Biochemist: How does a small helical binder grip a mostly nonpolar protein surface while accommodating the acidic and polar groups around it? The target is a uridine kinase from the Terrabacteria group.

Target sequence: MKRDWCVLLIGGASGSGKTCVSYPIAKLYDVNLIEADDFQVFLEAVSTPEQQPEIHYWDTHPDWQLEGAEATVGQLIDVGRAFIPGLEAVIINHIESDMPVVIEGDFILPELCSLFDGSKVKSVFIHEPSREQILNNFLAREPDYGLQEYRTDVSHKYGNWLAAECSRYGIPVIESKPWNTVIDRILSM

Starting binder: MPRRLTDDEREELLAFLRDPFDENFGYRYDDHSDDQLDHVVRVAARAIEAMIERGNFDADAVIEIIR

Structure prediction before any mutation:
Amino acid sequence: MKRDWCVLLIGGASGSGKTCVSYPIAKLYDVNLIEADDFQVFLEAVSTPEQQPEIHYWDTHPDWQLEGAEATVGQLIDVGRAFIPGLEAVIINHIESDMPVVIEGDFILPELCSLFDGSKVKSVFIHEPSREQILNNFLAREPDYGLQEYRTDVSHKYGNWLAAECSRYGIPVIESKPWNTVIDRILSM
Amino acid sequence: MPRRLTDDEREELLAFLRDPFDENFGYRYDDHSDDQLDHVVRVAARAIEAMIERGNFDADAVIEIIR
């Protein structure tokens, strides 16, 4: 498969299917895959809540669901902003080392993607506009948790916010359905 | 101007990051080679160093936590 990027950024809210497309795409191009959300563990481990309250939010707010879905979306955005300096450095390091990679994650913001001119970095966001589809995706993935209404509300709102931000920055948004064409649609961007 | 990590401090950071990574992500990387896992830890260390250089993290505070 011919590749015209060094770094491919794949964003999207939880329940949108971005991980399901990211692994096959990384395998198709024979490149490494980084799940950016893993960095949250590393950044938490080397900091305190006083230093990085956004990164430590869920540890310091065990009742976060009581604040409402809009508030939770706001915290996801704040975490994504806190990640920008580190993720930017990771992207630059891969470009400078000529080490191709797919980076996927919930906390990849369109703002981060906008820092790059597209010559070496390509970005795409996976969007599921149907709340009902997101709810069913979580149920299929985690059947023992039942219907995850709150998590679905958060992901639906966050996914819509991400799509609107992508529009502002001119970043491609690919709807997850139909599933049998989603990878081909990403590859044909 | 934020101070940078020394080479010895960078090695301490790399050693430290392996423990939280294995505890939290071992099941996700069961089929990954040692080289692939080493790459993720080195990438994380580079991100942390960049945040120190930008002033987002304090080098002395990071070193105090990992020691």
């Amino acid at each position: 498969m011919k590749r015209d990027w060094c770094v491919l950024l794949i964003g999207g809210a939880s329940g949108s299917g971005k991980t399901c497309v990211s692994y096959p795409i990384a395998k198709l191009y024979d490149v490494n895959l980084i799940e950016a959300d893993d960095f949250q563990v590393f950044l938490e481990a080397v900091s305190t809540p006083e230093q990085q309250p956004e990164i430590h939010y869920w540890d310091t707010h065990p009742d976060w669901q009581l604040e409402g879905a809009e508030a939770t979306v706001g915290q996801l955005i704040d975490v994504g902003r806190a990640f920008i300096p580190g993720l930017e450095a990771v992207i630059i390091n891969h470009i400078e080392s000529d080490m191709p990679v797919v980076i996927e994650g919930d906390f990849i913001l369109p703002e981060l993607c906008s820092l790059f001119d597209g010559s070496k970095v390509k970005s795409v966001f996976i969007h599921e506009p149907s709340r009902e589809q997101i709810l069913n995706n979580f149920l299929a993935r985690e059947p023992d948790y039942g219907l995850q209404e709150y998590r679905t509300d958060v992901s639906h709102k966050y996914g819509n916010w991400l799509a609107a931000e992508c529009s502002r920055y001119g970043i491609p948004v690919i709807e997850s359905k139909p599933w049998n064409t989603v990878i081909d649609r990403i590859l044909s961007m | 101007m934020p101070r940078r990590l020394t080479d010895d401090e960078r090695e301490e950071l790399l050693a430290f990051l392996r423990d939280p990574f294995d505890e939290n992500f071992g099941y996700r990387y069961d089929d990954h080679s040692d080289d692939q896992l080493d790459h993720v830890v080195r990438v994380a260390a580079r991100a942390i160093e960049a945040m120190i250089e930008r002033g987002n993290f304090d080098a002395d505070a990071v070193i105090e936590i990992i020691r």

Structural biologist: The site is mainly helical, with strands and loops alongside, and the binder meets it with three helices and a loop. All the structures and outcomes we discuss are model predictions, not experimental measurements.

Biochemist: Each mutant is judged against the parent, meaning the best binder so far. How does L13F+L17I+Y29D compare with it?

Structural biologist: It is predicted to fall far short. All three replacements are in helix 1. F13 gains contact with the target's V46, but I17 gives up leucine's contact with the target's F42 and only grazes V46. Position 29 has no consistent partner before or after. Losing F42 may matter, though the effects cannot be separated.

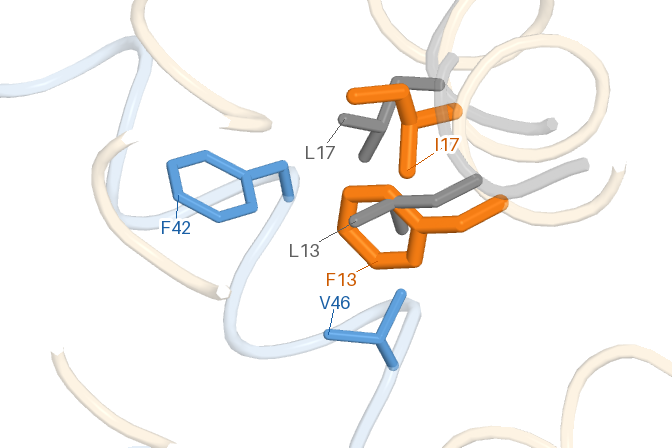
L17I and L13F near the target's F42 and V46, with old side chains gray, new ones orange and target residues blue. In every panel, a dashed line is a polar contact in that particular model; the text goes by what most predictions agree on, which may be fewer bonds.

Biochemist: Good or bad for binding: H39Y?

Structural biologist: Good, in the prediction. On helix 2, histidine touches the target's N32. Tyrosine keeps that contact, reaches the target's I34 and H94, and hydrogen-bonds to H94. A longer ring with a hydroxyl tip seems to suit this partly greasy, partly polar patch. This mutant becomes the parent.

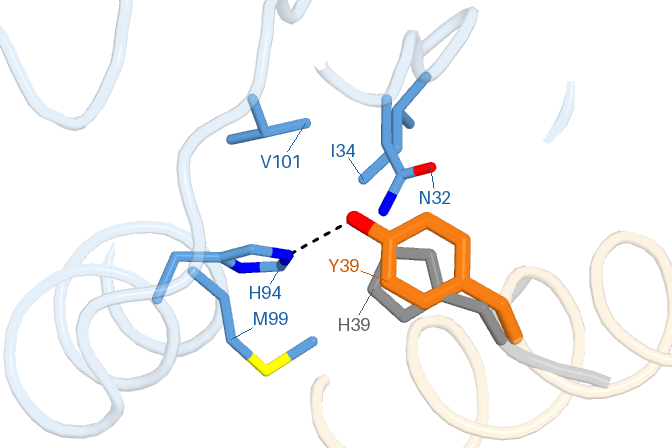
H39Y with the target's N32, I34, H94, M99 and V101.

Biochemist: Is L17D a favourable change?

Structural biologist: No, it is predicted to be strongly unfavourable. Leucine rests against the target's F42, whereas the aspartate mutant cannot be placed reliably on the target, so its contacts are uncertain. Stripping water from a carboxylate beside a nonpolar ring would probably be costly.

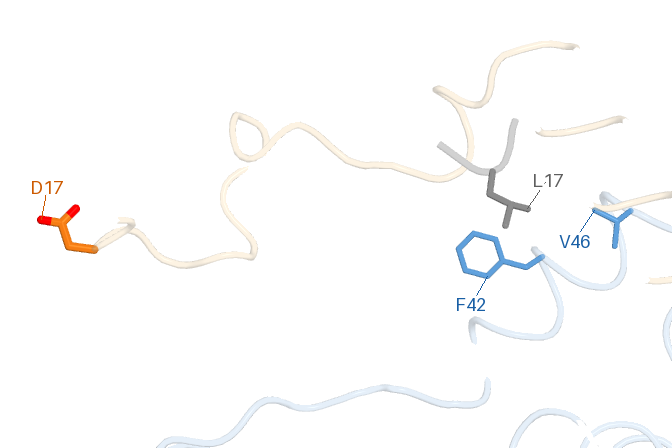
L17D laid onto the parent's pose, beside the target's F42 and V46.

Biochemist: Does A47V reduce affinity?

Structural biologist: No, predicted affinity seems steady. On helix 2, valine keeps alanine's contacts with the target's F39 and G86 and adds L43, while some helix 1 contacts fade. There appears to be room for the extra carbons, but the parent stays.

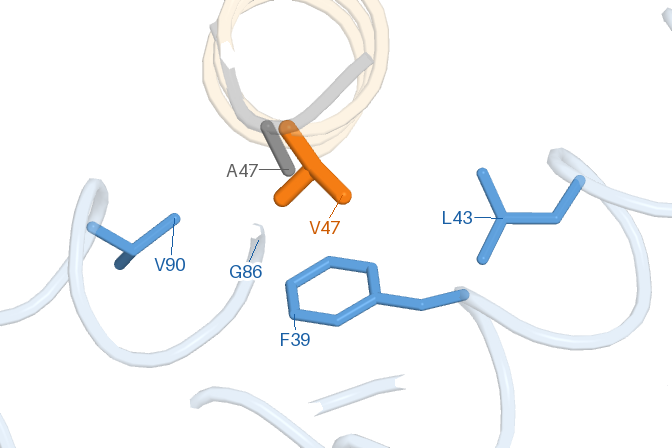
A47V with the target's F39, L43, G86 and V90.

Biochemist: What does F21N+Y39V+N56Y do to the interaction?

Structural biologist: It loosens it, according to the model. In helix 1, N21 loses phenylalanine's contact with the target's F42. V39 retains the target's I34 but not N32 or the hydrogen bond to H94. In the loop, Y56 makes the same contacts as asparagine. Either loss could be responsible.

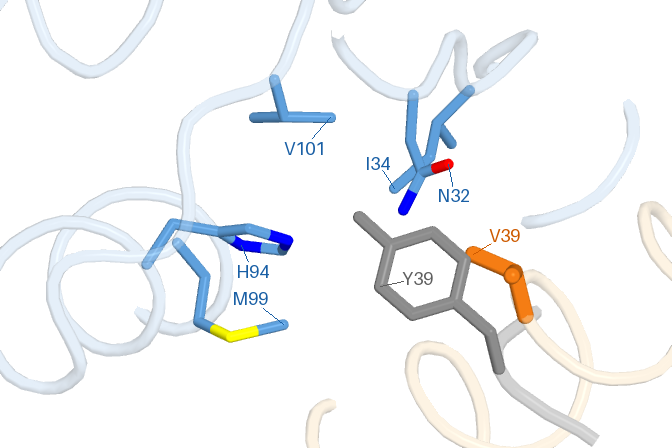
Y39V with the target's N32, I34, H94, M99 and V101.

Biochemist: Would you expect R54P to loosen the binder's hold?

Structural biologist: Yes, I expect it to loosen. Arginine, late in helix 2, forms a salt bridge with the target's E88, lies against P85 and hydrogen-bonds to that residue's backbone. Proline keeps none of this and, lacking a backbone NH, may also disturb the helix.

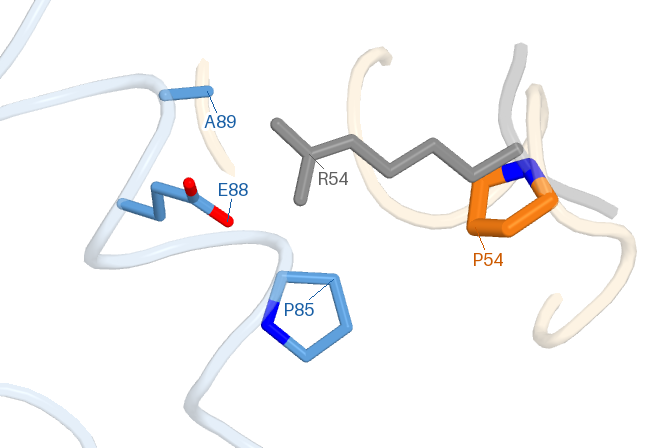
R54P with the target's P85, E88 and A89.

Biochemist: Where does L17V+V43W+V62Y stand against the parent?

Structural biologist: Far below it in predicted affinity. V17 still meets the target's F42, and Y62 in helix 3 still meets V46. W43 in helix 2 keeps the target's I34 and V90 and adds F39. These contacts do not explain the drop, although crowding by the large rings is possible.

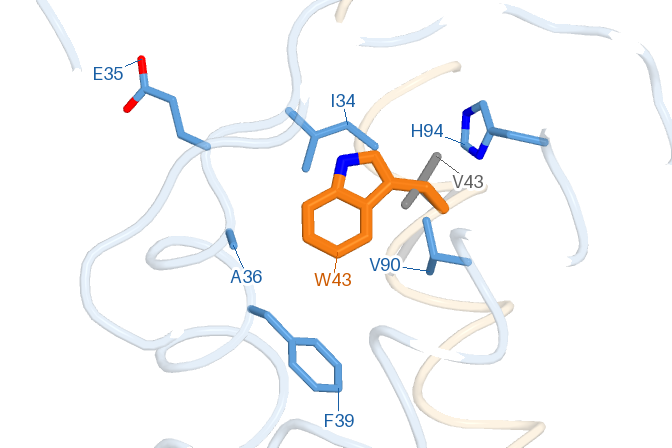
V43W with the target's I34, E35, A36, F39, V90 and H94.

Biochemist: Is L17N+A44L good or bad?

Structural biologist: Bad, as modelled. N17 stays against the target's F42, and L44 in helix 2 touches the target's F39 and F42 just as alanine does. With the partners unchanged, I can only suspect that the amide is a poor substitute for leucine, or that position 44 has little room.

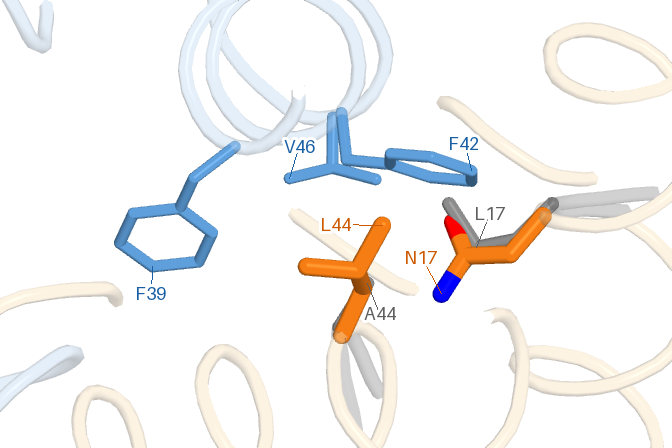
A44L and L17N with the target's F39, F42 and V46.

Biochemist: Would F16M be favourable?

Structural biologist: No, the prediction is unfavourable. In helix 1, phenylalanine covers the target's A45 and V46, while methionine holds only A45. A broad, rigid ring probably spans these small side chains better than a flexible chain can.

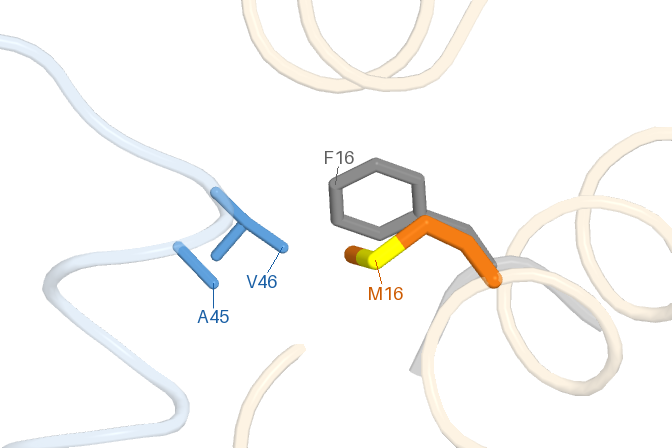
F16M with the target's A45 and V46.

Biochemist: Does F16L+Y39S lower affinity?

Structural biologist: Yes, predicted affinity falls sharply. L16 merely brushes the target's A45 and V46, and S39 loses tyrosine's contacts with the target's N32, I34 and H94. Both side chains look too short, though I cannot divide the blame.

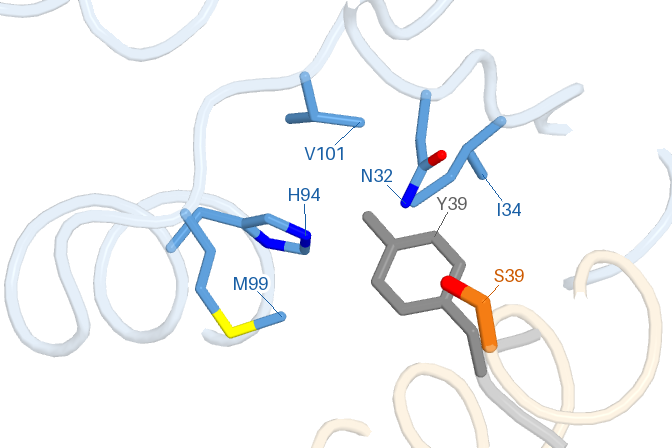
Y39S with the target's N32, I34, H94, M99 and V101.

Biochemist: Say what F57L does to the interaction.

Structural biologist: Nothing notable, as the modelled interaction holds. From the binder's loop, leucine keeps the target's L43 and Q52 but lets go of V46, S47 and I55. The ring's extra reach apparently adds little. The parent is unchanged.

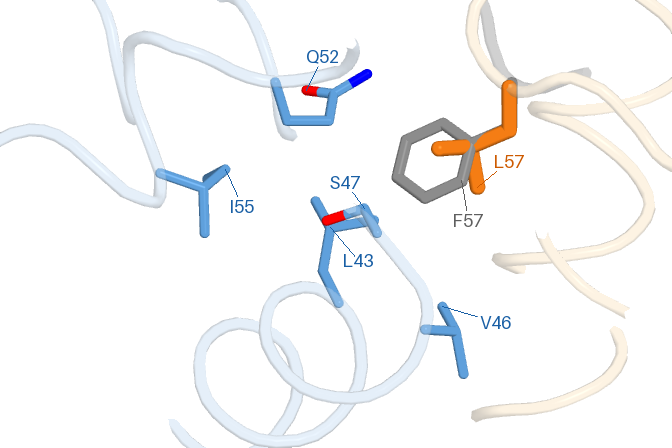
F57L with the target's L43, V46, S47, Q52 and I55.

Biochemist: Should N56T loosen the hold?

Structural biologist: No, the predicted hold is about the same. Threonine loses contact with the target's P85, but the backbone hydrogen bond to the target's Q52 survives, as it does with tyrosine. That bond seems indifferent to the side chain. The parent keeps N56.

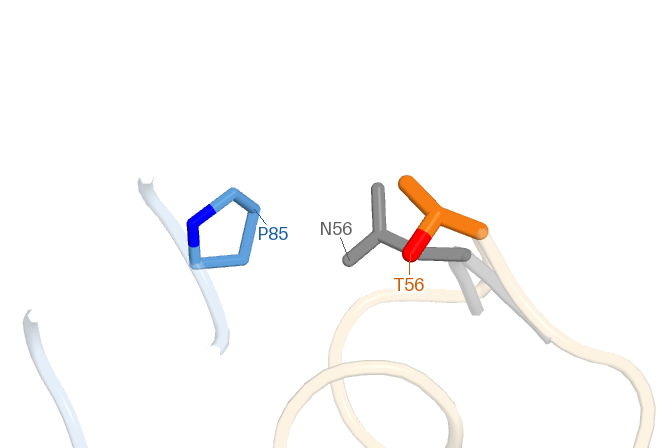
N56T beside the target's P85.

Biochemist: How does F25L+A47F compare with the parent?

Structural biologist: It is predicted to outperform it. In helix 1, L25 keeps the target's D38 and V41 and adds F42. F47 extends beyond the target's F39 and G86 to L43, F83, L87 and V90. The ring plausibly fills a hydrophobic pocket that valine only begins to enter, but neither replacement is tested alone. Both pass into the new parent.

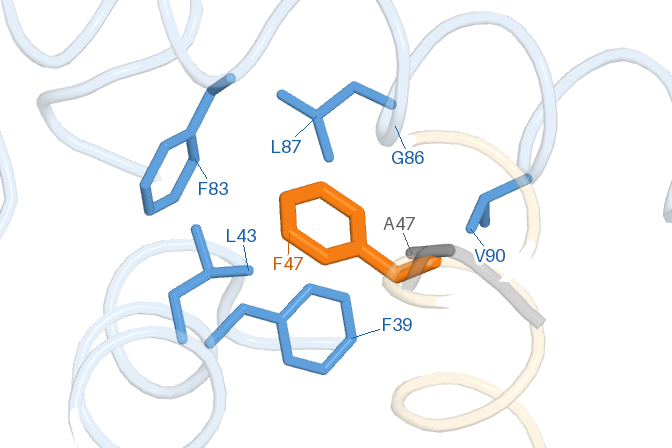
A47F with the target's F39, L43, F83, G86, L87 and V90.

Biochemist: Good or bad: F21L+N24R+A50G?

Structural biologist: Good, by the computation. L21 preserves the contact with the target's F42. R24, also in helix 1, keeps the target's V41 and adds a salt bridge to E44. Position 50 in helix 2 is peripheral with either residue. The charge pair is an appealing explanation, though it is not isolated. All three are carried forward.

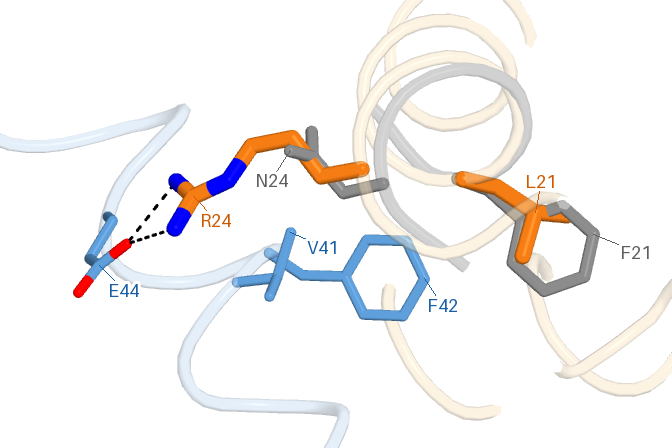
N24R and F21L with the target's V41, F42 and E44.

Biochemist: Does F16Y count as favourable?

Structural biologist: It is predicted to be neutral. Tyrosine still covers the target's A45 and V46 and adds a hydrogen bond to the A45 backbone. That bond may only repay the cost of taking the hydroxyl out of water. F16 stays.

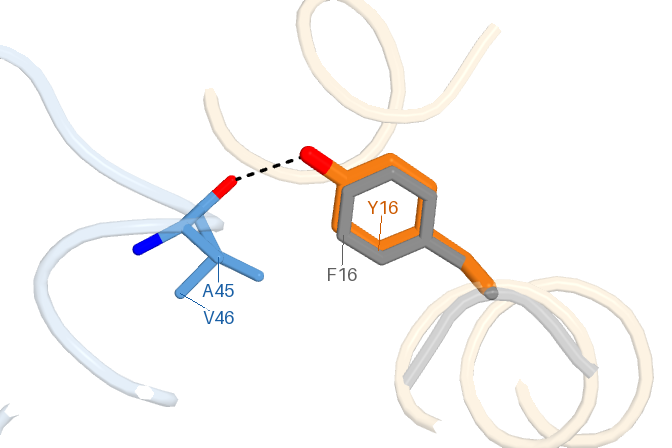
F16Y with the target's A45 and V46.

Biochemist: In this parent, does F57L reduce affinity?

Structural biologist: No, computed affinity again seems steady. Leucine retains the target's L43 and Q52 and drops V46 and S47, suggesting that a smaller hydrophobic side chain suffices. The parent keeps F57.

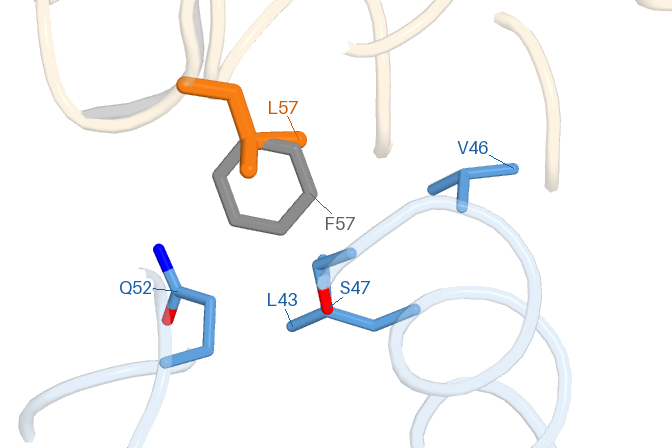
F57L with the target's L43, V46, S47 and Q52.

Biochemist: What does L21W+R46Q+I65Y do to the interaction?

Structural biologist: It is predicted to loosen it. W21 trades the target's F42 for A45. Q46, in helix 2, keeps the target's N93 but loses A89 and V90. Y65, in helix 3, adds the target's A45 and T48 to V46 and S47. Those gains may not offset the losses, but no single cause is established.

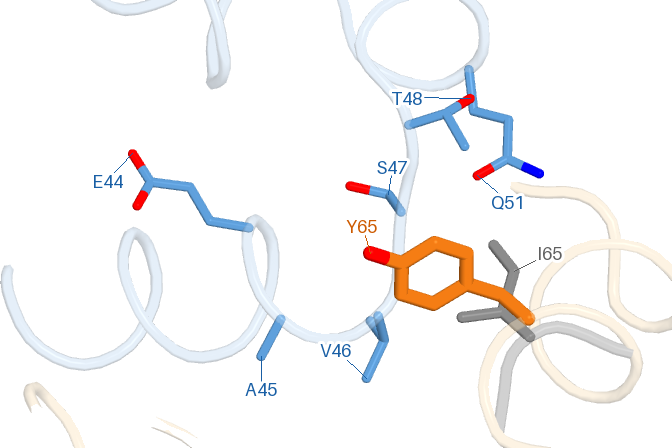
I65Y with the target's E44, A45, V46, S47, T48 and Q51.

Biochemist: Would you expect F47P+I66L to loosen the hold?

Structural biologist: Yes, it loosens in the model. P47 keeps the target's F39, G86 and V90 but loses L43, F83 and L87, and the binder's Y39 loses its hydrogen bond to the target's H94. Position 66 in helix 3 only skims the target's V46 either way. Proline is the likelier culprit, since it underfills the pocket and may bend helix 2.

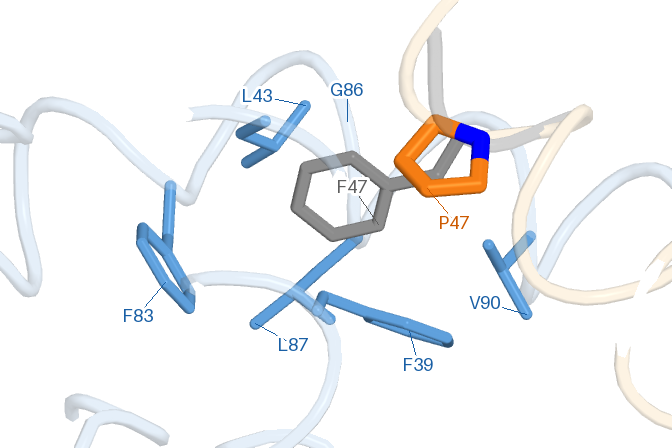
F47P with the target's F39, L43, F83, G86, L87 and V90.

Biochemist: Which design is best overall?

Structural biologist: The one carrying F21L+N24R+F25L+H39Y+A47F+A50G. It is predicted to bind far better than the starting binder, and its interface is modelled with confidence.

Final binder: MPRRLTDDEREELLAFLRDPLDERLGYRYDDHSDDQLDYVVRVAARFIEGMIERGNFDADAVIEIIR

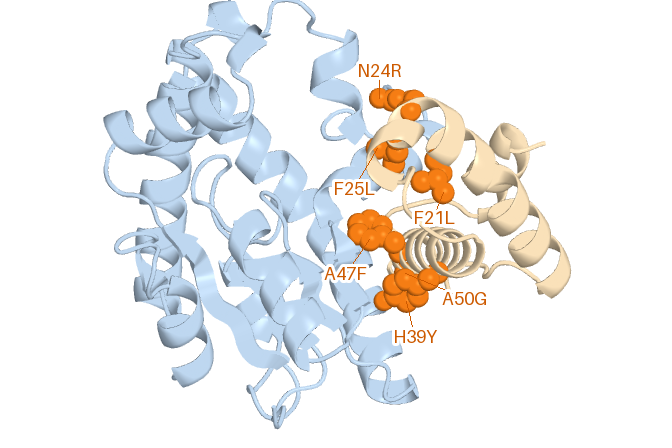
The whole final complex, with the target pale blue, the binder pale orange and side chains that differ from the start as orange spheres.

Biochemist: So what does this target want from a binder?

Structural biologist: The predictions favour a well-fitted hydrophobic centre. Helix 1 supplies an aromatic ring at 16 over the target's A45 and V46, and leucines at 17, 21 and 25 around the target's F42. Helix 2 supplies phenylalanine at 47 for the pocket, and tyrosine at 39 to cover the target's I34 and hydrogen-bond to H94. At the edges, they favour arginines at 24 and 54, facing the target's E44 and E88, while the binder's R28 pairs with the target's E35 and D38. Loop positions 56 and 57 are more forgiving.

They disfavour charge at 17, loss of the ring at 16 and proline in helix 2. On weaker evidence from combined replacements, they also discourage other departures from L17, short side chains at 39 and added bulk at 43, 44 or 62. Support for positions 21, 24, 25 and 47 likewise comes from combinations, so their individual contributions remain inferences.